Mutational analysis of a nanobody designed against a DUF4440 domain-containing protein

Target, a DUF4440 domain-containing protein from Actinomycetota: MTTAAQNQEIAAIEAVIADAQTLQLDVDGYTGLLDEDVSVINFFGRRVRGRDNLRTIMREAMASPLADVRTTHEVVDVRLVRPDVALVAVVKHVFDEREGADPLHADRGMMTFVLLKEQGRWLISSAQTTPIKAS

Starting binder, a nanobody (VHH) of 121 residues: EVQLVESGGGLVQPGGSLRLSCAASGFTIGAYDSAWYRQAPGKGRELVAGIDYDGSTKYADSVKGRFTISRDNAKNTLYLQMNSLRPEDTAVYYCAATLFYPEWSAPLEHWGQGTLVTVSS

The site spans helices, strands and loops of the target. Its helical side presents the nonpolar L54, I57, M58, A61, P65 and L66, together with the acidic E60. The strands contribute V40, N42, V69 and V94 and the basic R46 and K92, while the loops supply the aromatic pair F43 and F44 as well as R98, H105 and A106. Numbering is sequential along each chain and follows no antibody scheme. Mutations are always in the binder, and each variant is compared with its parent, the best design up to that point. All structures and binding effects described here are computed, not measured.

Bearing the W104T mutation in CDR3, the binder is predicted to bind far more strongly than the starting design. The starting design cannot be placed on the target with confidence, whereas the variant adopts a defined pose in which T104 rests against target V69. A plausible reading is that the indole is too bulky for this part of the site and that the small threonine lets the loop settle, although no clash can be identified without a reliable starting pose. W104T is carried forward.

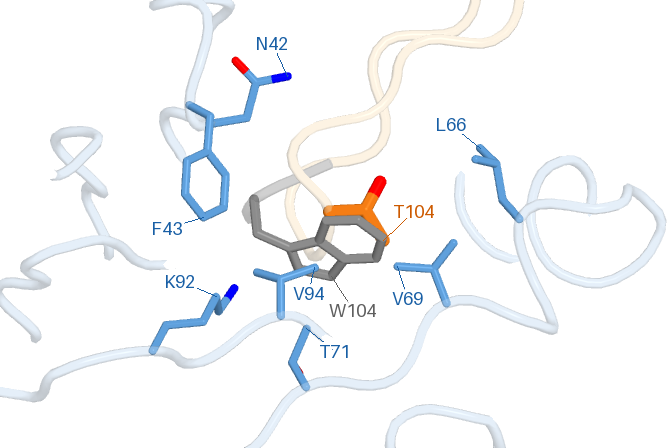
W104T among target N42, F43, L66, V69, K92 and V94, with the old side chain in gray, the new one in orange and target residues in blue. Only one of the repeated predictions is pictured each time, with dashes for its possible hydrogen bonds; some don't hold up in repeat predictions, and the text doesn't count them.

D52F/Y101F is of interest because it is predicted to impair binding. In the parent, D52 of CDR2 forms a salt bridge with target R46, but phenylalanine there finds no lasting partner. In CDR3, F101 keeps the tyrosine's contacts with target M58, A61 and M62 and adds target L66. The lost charge pair is the likelier cause of the decline, though the two mutations are not tested separately. Neither is retained.

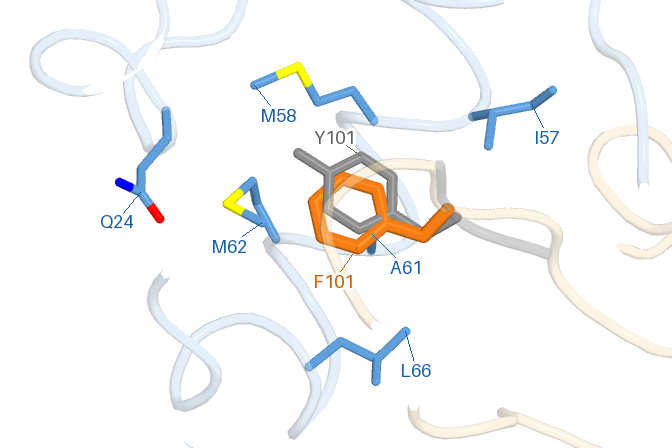
Y101F with target Q24, I57, M58, A61, M62 and L66.

The Y101A variant shows no clear gain or loss in predicted binding. Alanine gives up the ring's packing against target M58, A61 and M62 and only grazes target N42, A61 and L66. Elsewhere, binder S105 gains a main-chain hydrogen bond with target H105, while binder A31, Y32 and Y53 lose packing against target I57, E60 and R46, respectively. The tyrosine ring therefore seems dispensable, or its loss is offset by adjustment of the loop. The parent is unchanged.

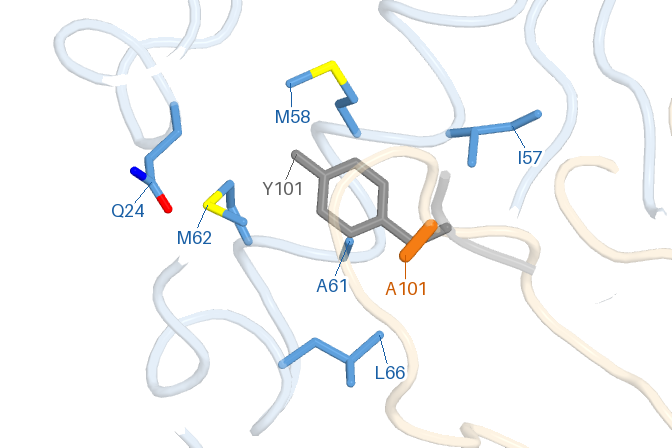
Y101A with target Q24, I57, M58, A61, M62 and L66.

When binding is modelled for P107Y/L108V, the result is a gain over the parent. Both positions lie late in CDR3. Y107 lies against target F44, as the proline does, and adds a backbone hydrogen bond to target R98. V108 preserves the contact with target L66 and also meets target P65. Binder L99 and Y101 now reach target L66 as well, although some contacts with target I57 and E60 disappear. The new hydrogen bond and fuller nonpolar packing may both contribute, and the pair is carried forward without separate credit.

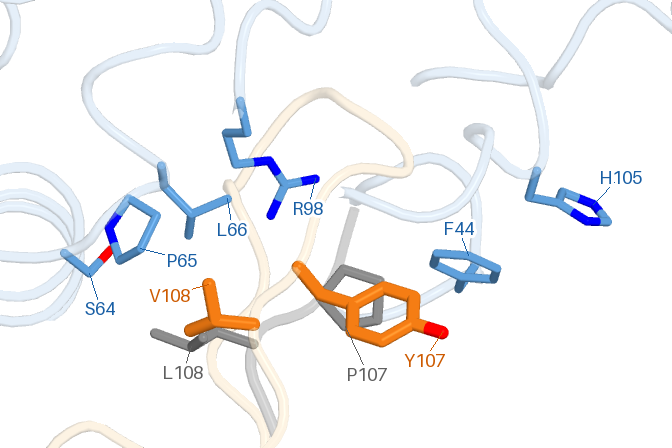
P107Y/L108V with target F44, S64, P65, L66, R98 and H105.

In the L99Y variant, the predicted association with the target is far weaker than in the parent. L99 of CDR3 sits against target E60, A61 and L66 on the helical side of the site, whereas tyrosine only brushes L66. Further along the loop, binder E103 trades target V40 and M111 for target Y30 and K92, and binder S105 loses target F44. The long, rigid ring probably cannot occupy the space that suits leucine and so displaces its neighbours. L99 is retained.

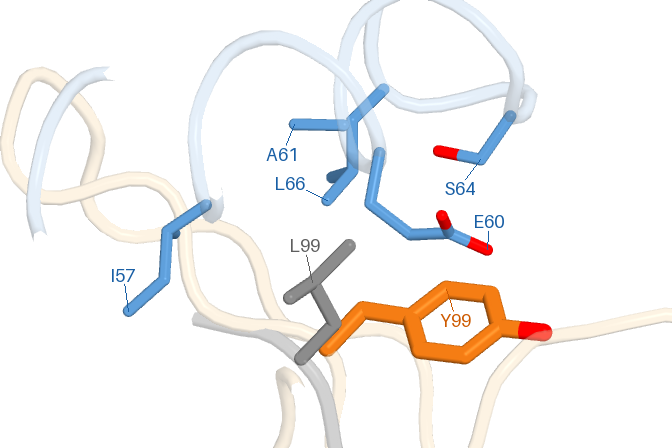
L99Y with target I57, E60, A61, S64 and L66.

If Y53Q/Y107W were introduced, binding would be expected to suffer. Y53 of CDR2 lies across target R46, V48, N53 and I57 and hydrogen-bonds to the backbone of target R49. Glutamine keeps only the I57 contact. W107 still meets target F44, but the backbone hydrogen bond to target R98 is gone. Each mutation removes interactions, so the loss cannot be assigned to one alone, and the parent keeps both tyrosines.

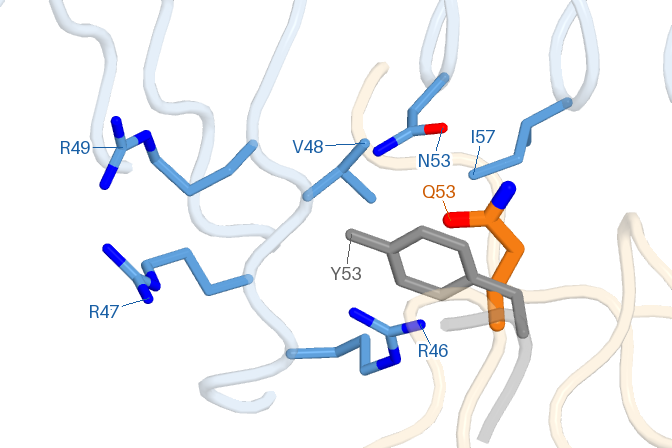
Y53Q with target R46, R47, V48, R49, N53 and I57.

With P102A in CDR3, the binder is predicted to hold the target less strongly. The proline nestles against target L54, I57 and M58, while alanine leaves this helical patch and touches target V40 instead. Binder L99 and Y101 also lose target L66. Proline offers both a nonpolar ring and a restrained backbone, and either property could help to seat the loop. The mutation is not kept.

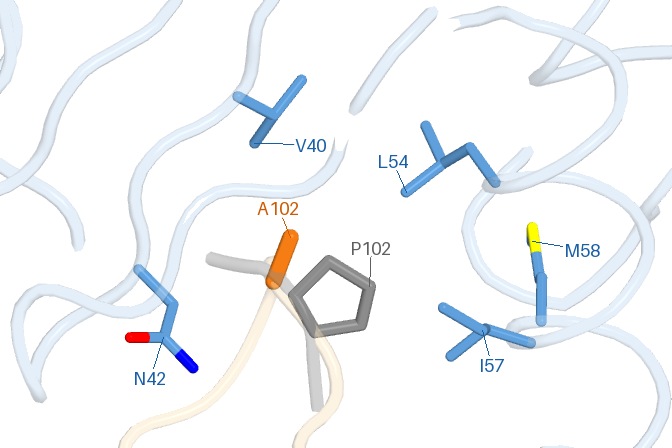
P102A with target V40, N42, L54, I57 and M58.

Y53R merits attention because it weakens computed binding. Like glutamine, arginine retains only target I57, giving up the packing against target R46, V48 and N53 and the hydrogen bond to the R49 backbone. A positive charge may be unwelcome near the target's arginines, but neutral glutamine loses the same contacts, which points to the missing phenolic ring as the common factor. This single mutation shows that position 53 matters in the model in its own right, and Y53 stays.

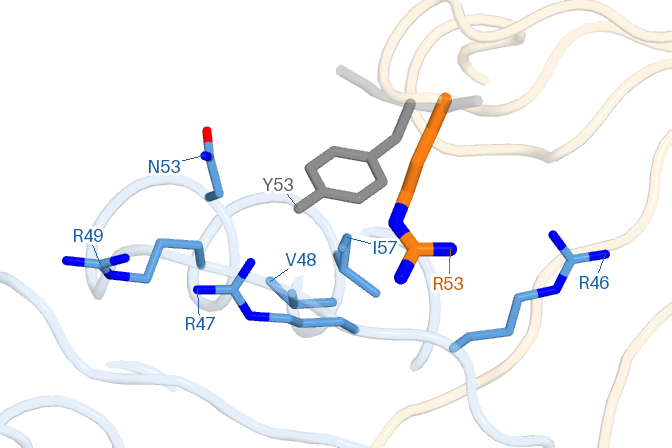
Y53R with target R46, R47, V48, R49, N53 and I57.

The T104D/Y107P variant is dropped, as its predicted binding is far worse. In the current parent, T104 shares a main-chain hydrogen bond with target F43 and touches target V94. D104 appears better connected, contacting target N42, F43 and T129, hydrogen-bonding to T129 and the F43 backbone, and forming a salt bridge with target K92. The restored P107 keeps target F44 but loses the bond to target R98, and binder F100 and S105 lose target F44 and F43, respectively. The contacts alone do not explain so large a decline. Burying a carboxylate may cost more than its new partners repay, but that effect cannot be separated from the return of proline.

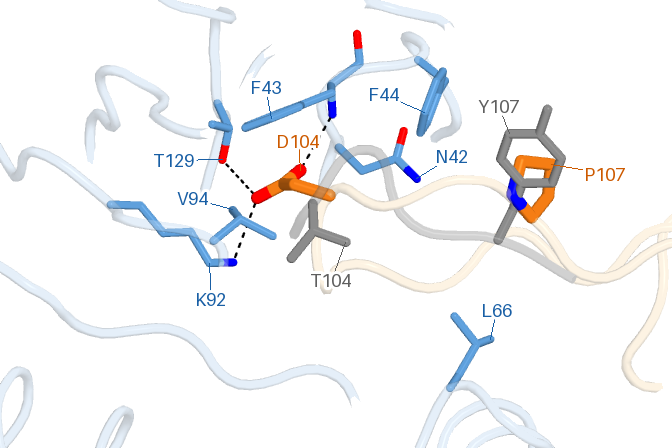
T104D/Y107P with target N42, F43, F44, K92, V94 and T129.

Modelled binding for F100Y comes out about level with the parent. Either ring at this CDR3 position lies against target F44 and R46, and no other contact changes. The added hydroxyl appears to be tolerated without finding a use, and the parent keeps F100.

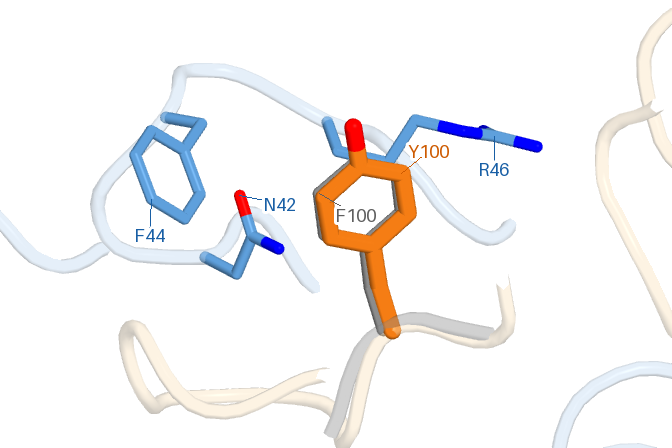
F100Y with target N42, F44 and R46.

In the L99K variant, the computed interaction is far weaker than in the parent. The leucine's packing against target E60, A61 and L66 gives way to a complex with no reliable pose, so no new contacts can be read. Although target E60 might seem a natural partner for lysine, the result suggests that this position depends on nonpolar fit. The variant is set aside.

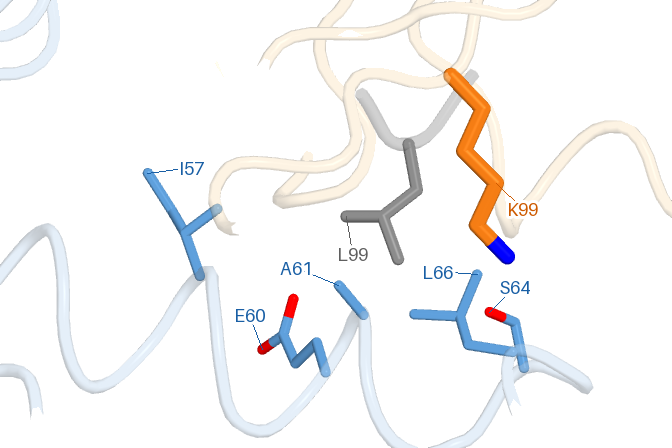
L99K with target I57, E60, A61, S64 and L66.

Were S105W made, binding would be expected to weaken. S105 of CDR3 contacts target F43 and F44 and hydrogen-bonds to the backbone of target A106. Tryptophan preserves these interactions and extends to target V94 and D96, while binder Y101 gains a hydrogen bond to the backbone of target Q24. The contacts thus offer no explanation for the loss, though strain from fitting the indole is one possibility. S105 remains.

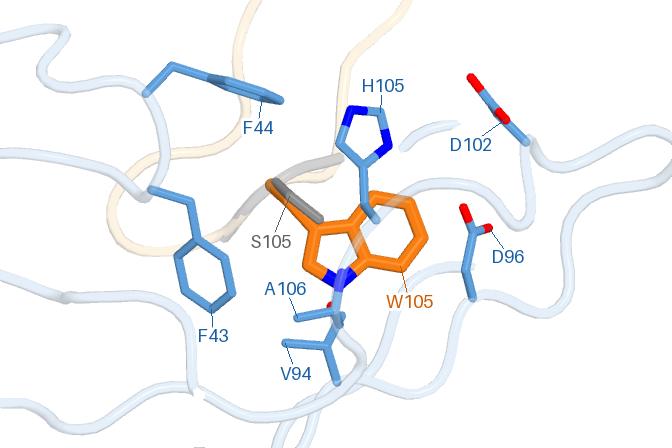
S105W with target F43, F44, V94, D96, H105 and A106.

Carrying L99R/T104M, the binder is predicted to bind far less strongly. No dependable pose emerges, so neither the packing of L99 on the target's helical side nor the contacts of T104 with target F43 and V94 have identifiable replacements. The outcome resembles that of L99K, which makes arginine a reasonable suspect, but methionine is not tested alone and may contribute. Both are discarded.

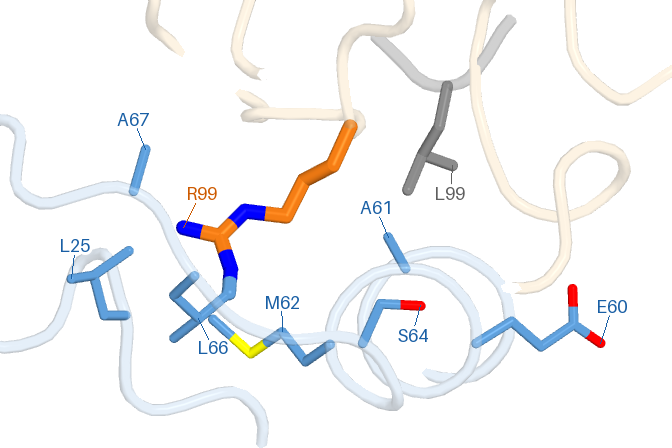
L99R with target E60, A61, M62, S64 and L66.

Y101H is of interest because it is predicted to improve binding. In this parent, Y101 lies against target M62 and L66. Histidine keeps L66, exchanges M62 for target V69, and makes a backbone hydrogen bond to target N42, while binder E103 loses its contact with target M111. Given the roughly neutral effect of alanine in an earlier parent, bulk seems to matter little here, and the smaller ring may help by letting the backbone approach target N42 while still providing some packing. Y101H is carried forward.

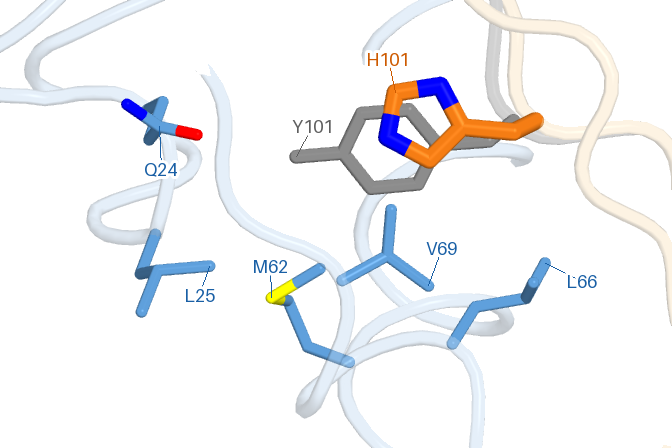
Y101H with target Q24, L25, M62, L66 and V69.

The Y32R/S105V variant is rejected, with far poorer predicted binding than the parent. In CDR1, R32 replaces the tyrosine's packing against target E60 with a salt bridge to the same residue. V105 still touches target F43 and F44 but loses the hydrogen bond to the backbone of target A106. That loss, crowding by the branched valine, or a poor return on the new charge pair could each play a part, and the paired mutations do not distinguish among them.

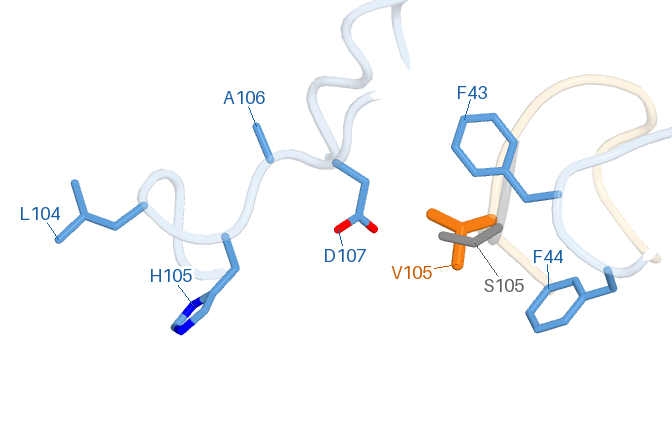
S105V with target F43, F44, L104, H105, A106 and D107.

The best design overall is Y101H/W104T/P107Y/L108V, which has a confidently modelled interface and is predicted to bind far better than the starting design.

Final sequence: EVQLVESGGGLVQPGGSLRLSCAASGFTIGAYDSAWYRQAPGKGRELVAGIDYDGSTKYADSVKGRFTISRDNAKNTLYLQMNSLRPEDTAVYYCAATLFHPETSAYVEHWGQGTLVTVSS

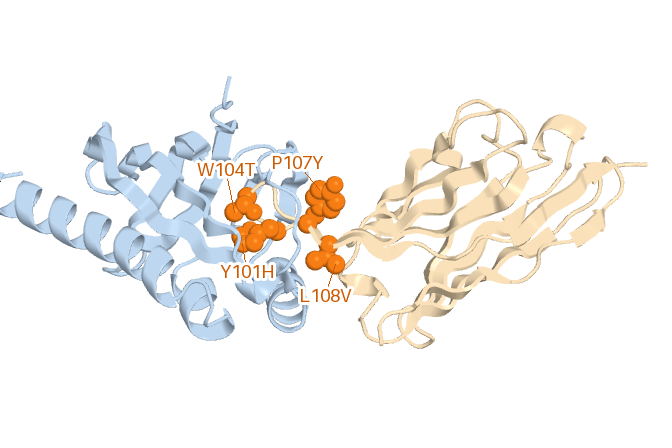
The final complex, with the target in pale blue, the binder in pale orange and the side chains that differ from the start as orange spheres.

Against this target, the predictions favor an interface carried mainly by CDR3. On the helical side, they favor leucine at binder position 99 against target E60, A61 and L66, and proline at 102 against target L54. Toward the strands and loops, they favor compact residues: histidine at 101, whose backbone bonds to target N42, threonine at 104 beside target V94, and serine at 105 against target F43 and F44. Phenylalanine and tyrosine serve about equally at 100, and Y107 and V108 are favored as a pair. In CDR2, tyrosine is preferred at 53, where it combines broad packing with hydrogen bonds to the target backbone. The final model also pairs binder D33 with target R46 and binder E103 with target K92, although neither acid is tested by mutation.

The predictions disfavor tyrosine or a positive charge at binder position 99, tryptophan at 104 or 105, and removal of the ring at 53 or 102. Added contacts and new salt bridges do not by themselves signal better predicted binding, and this site appears to reward side chains that fit without unsettling the rest of the loop.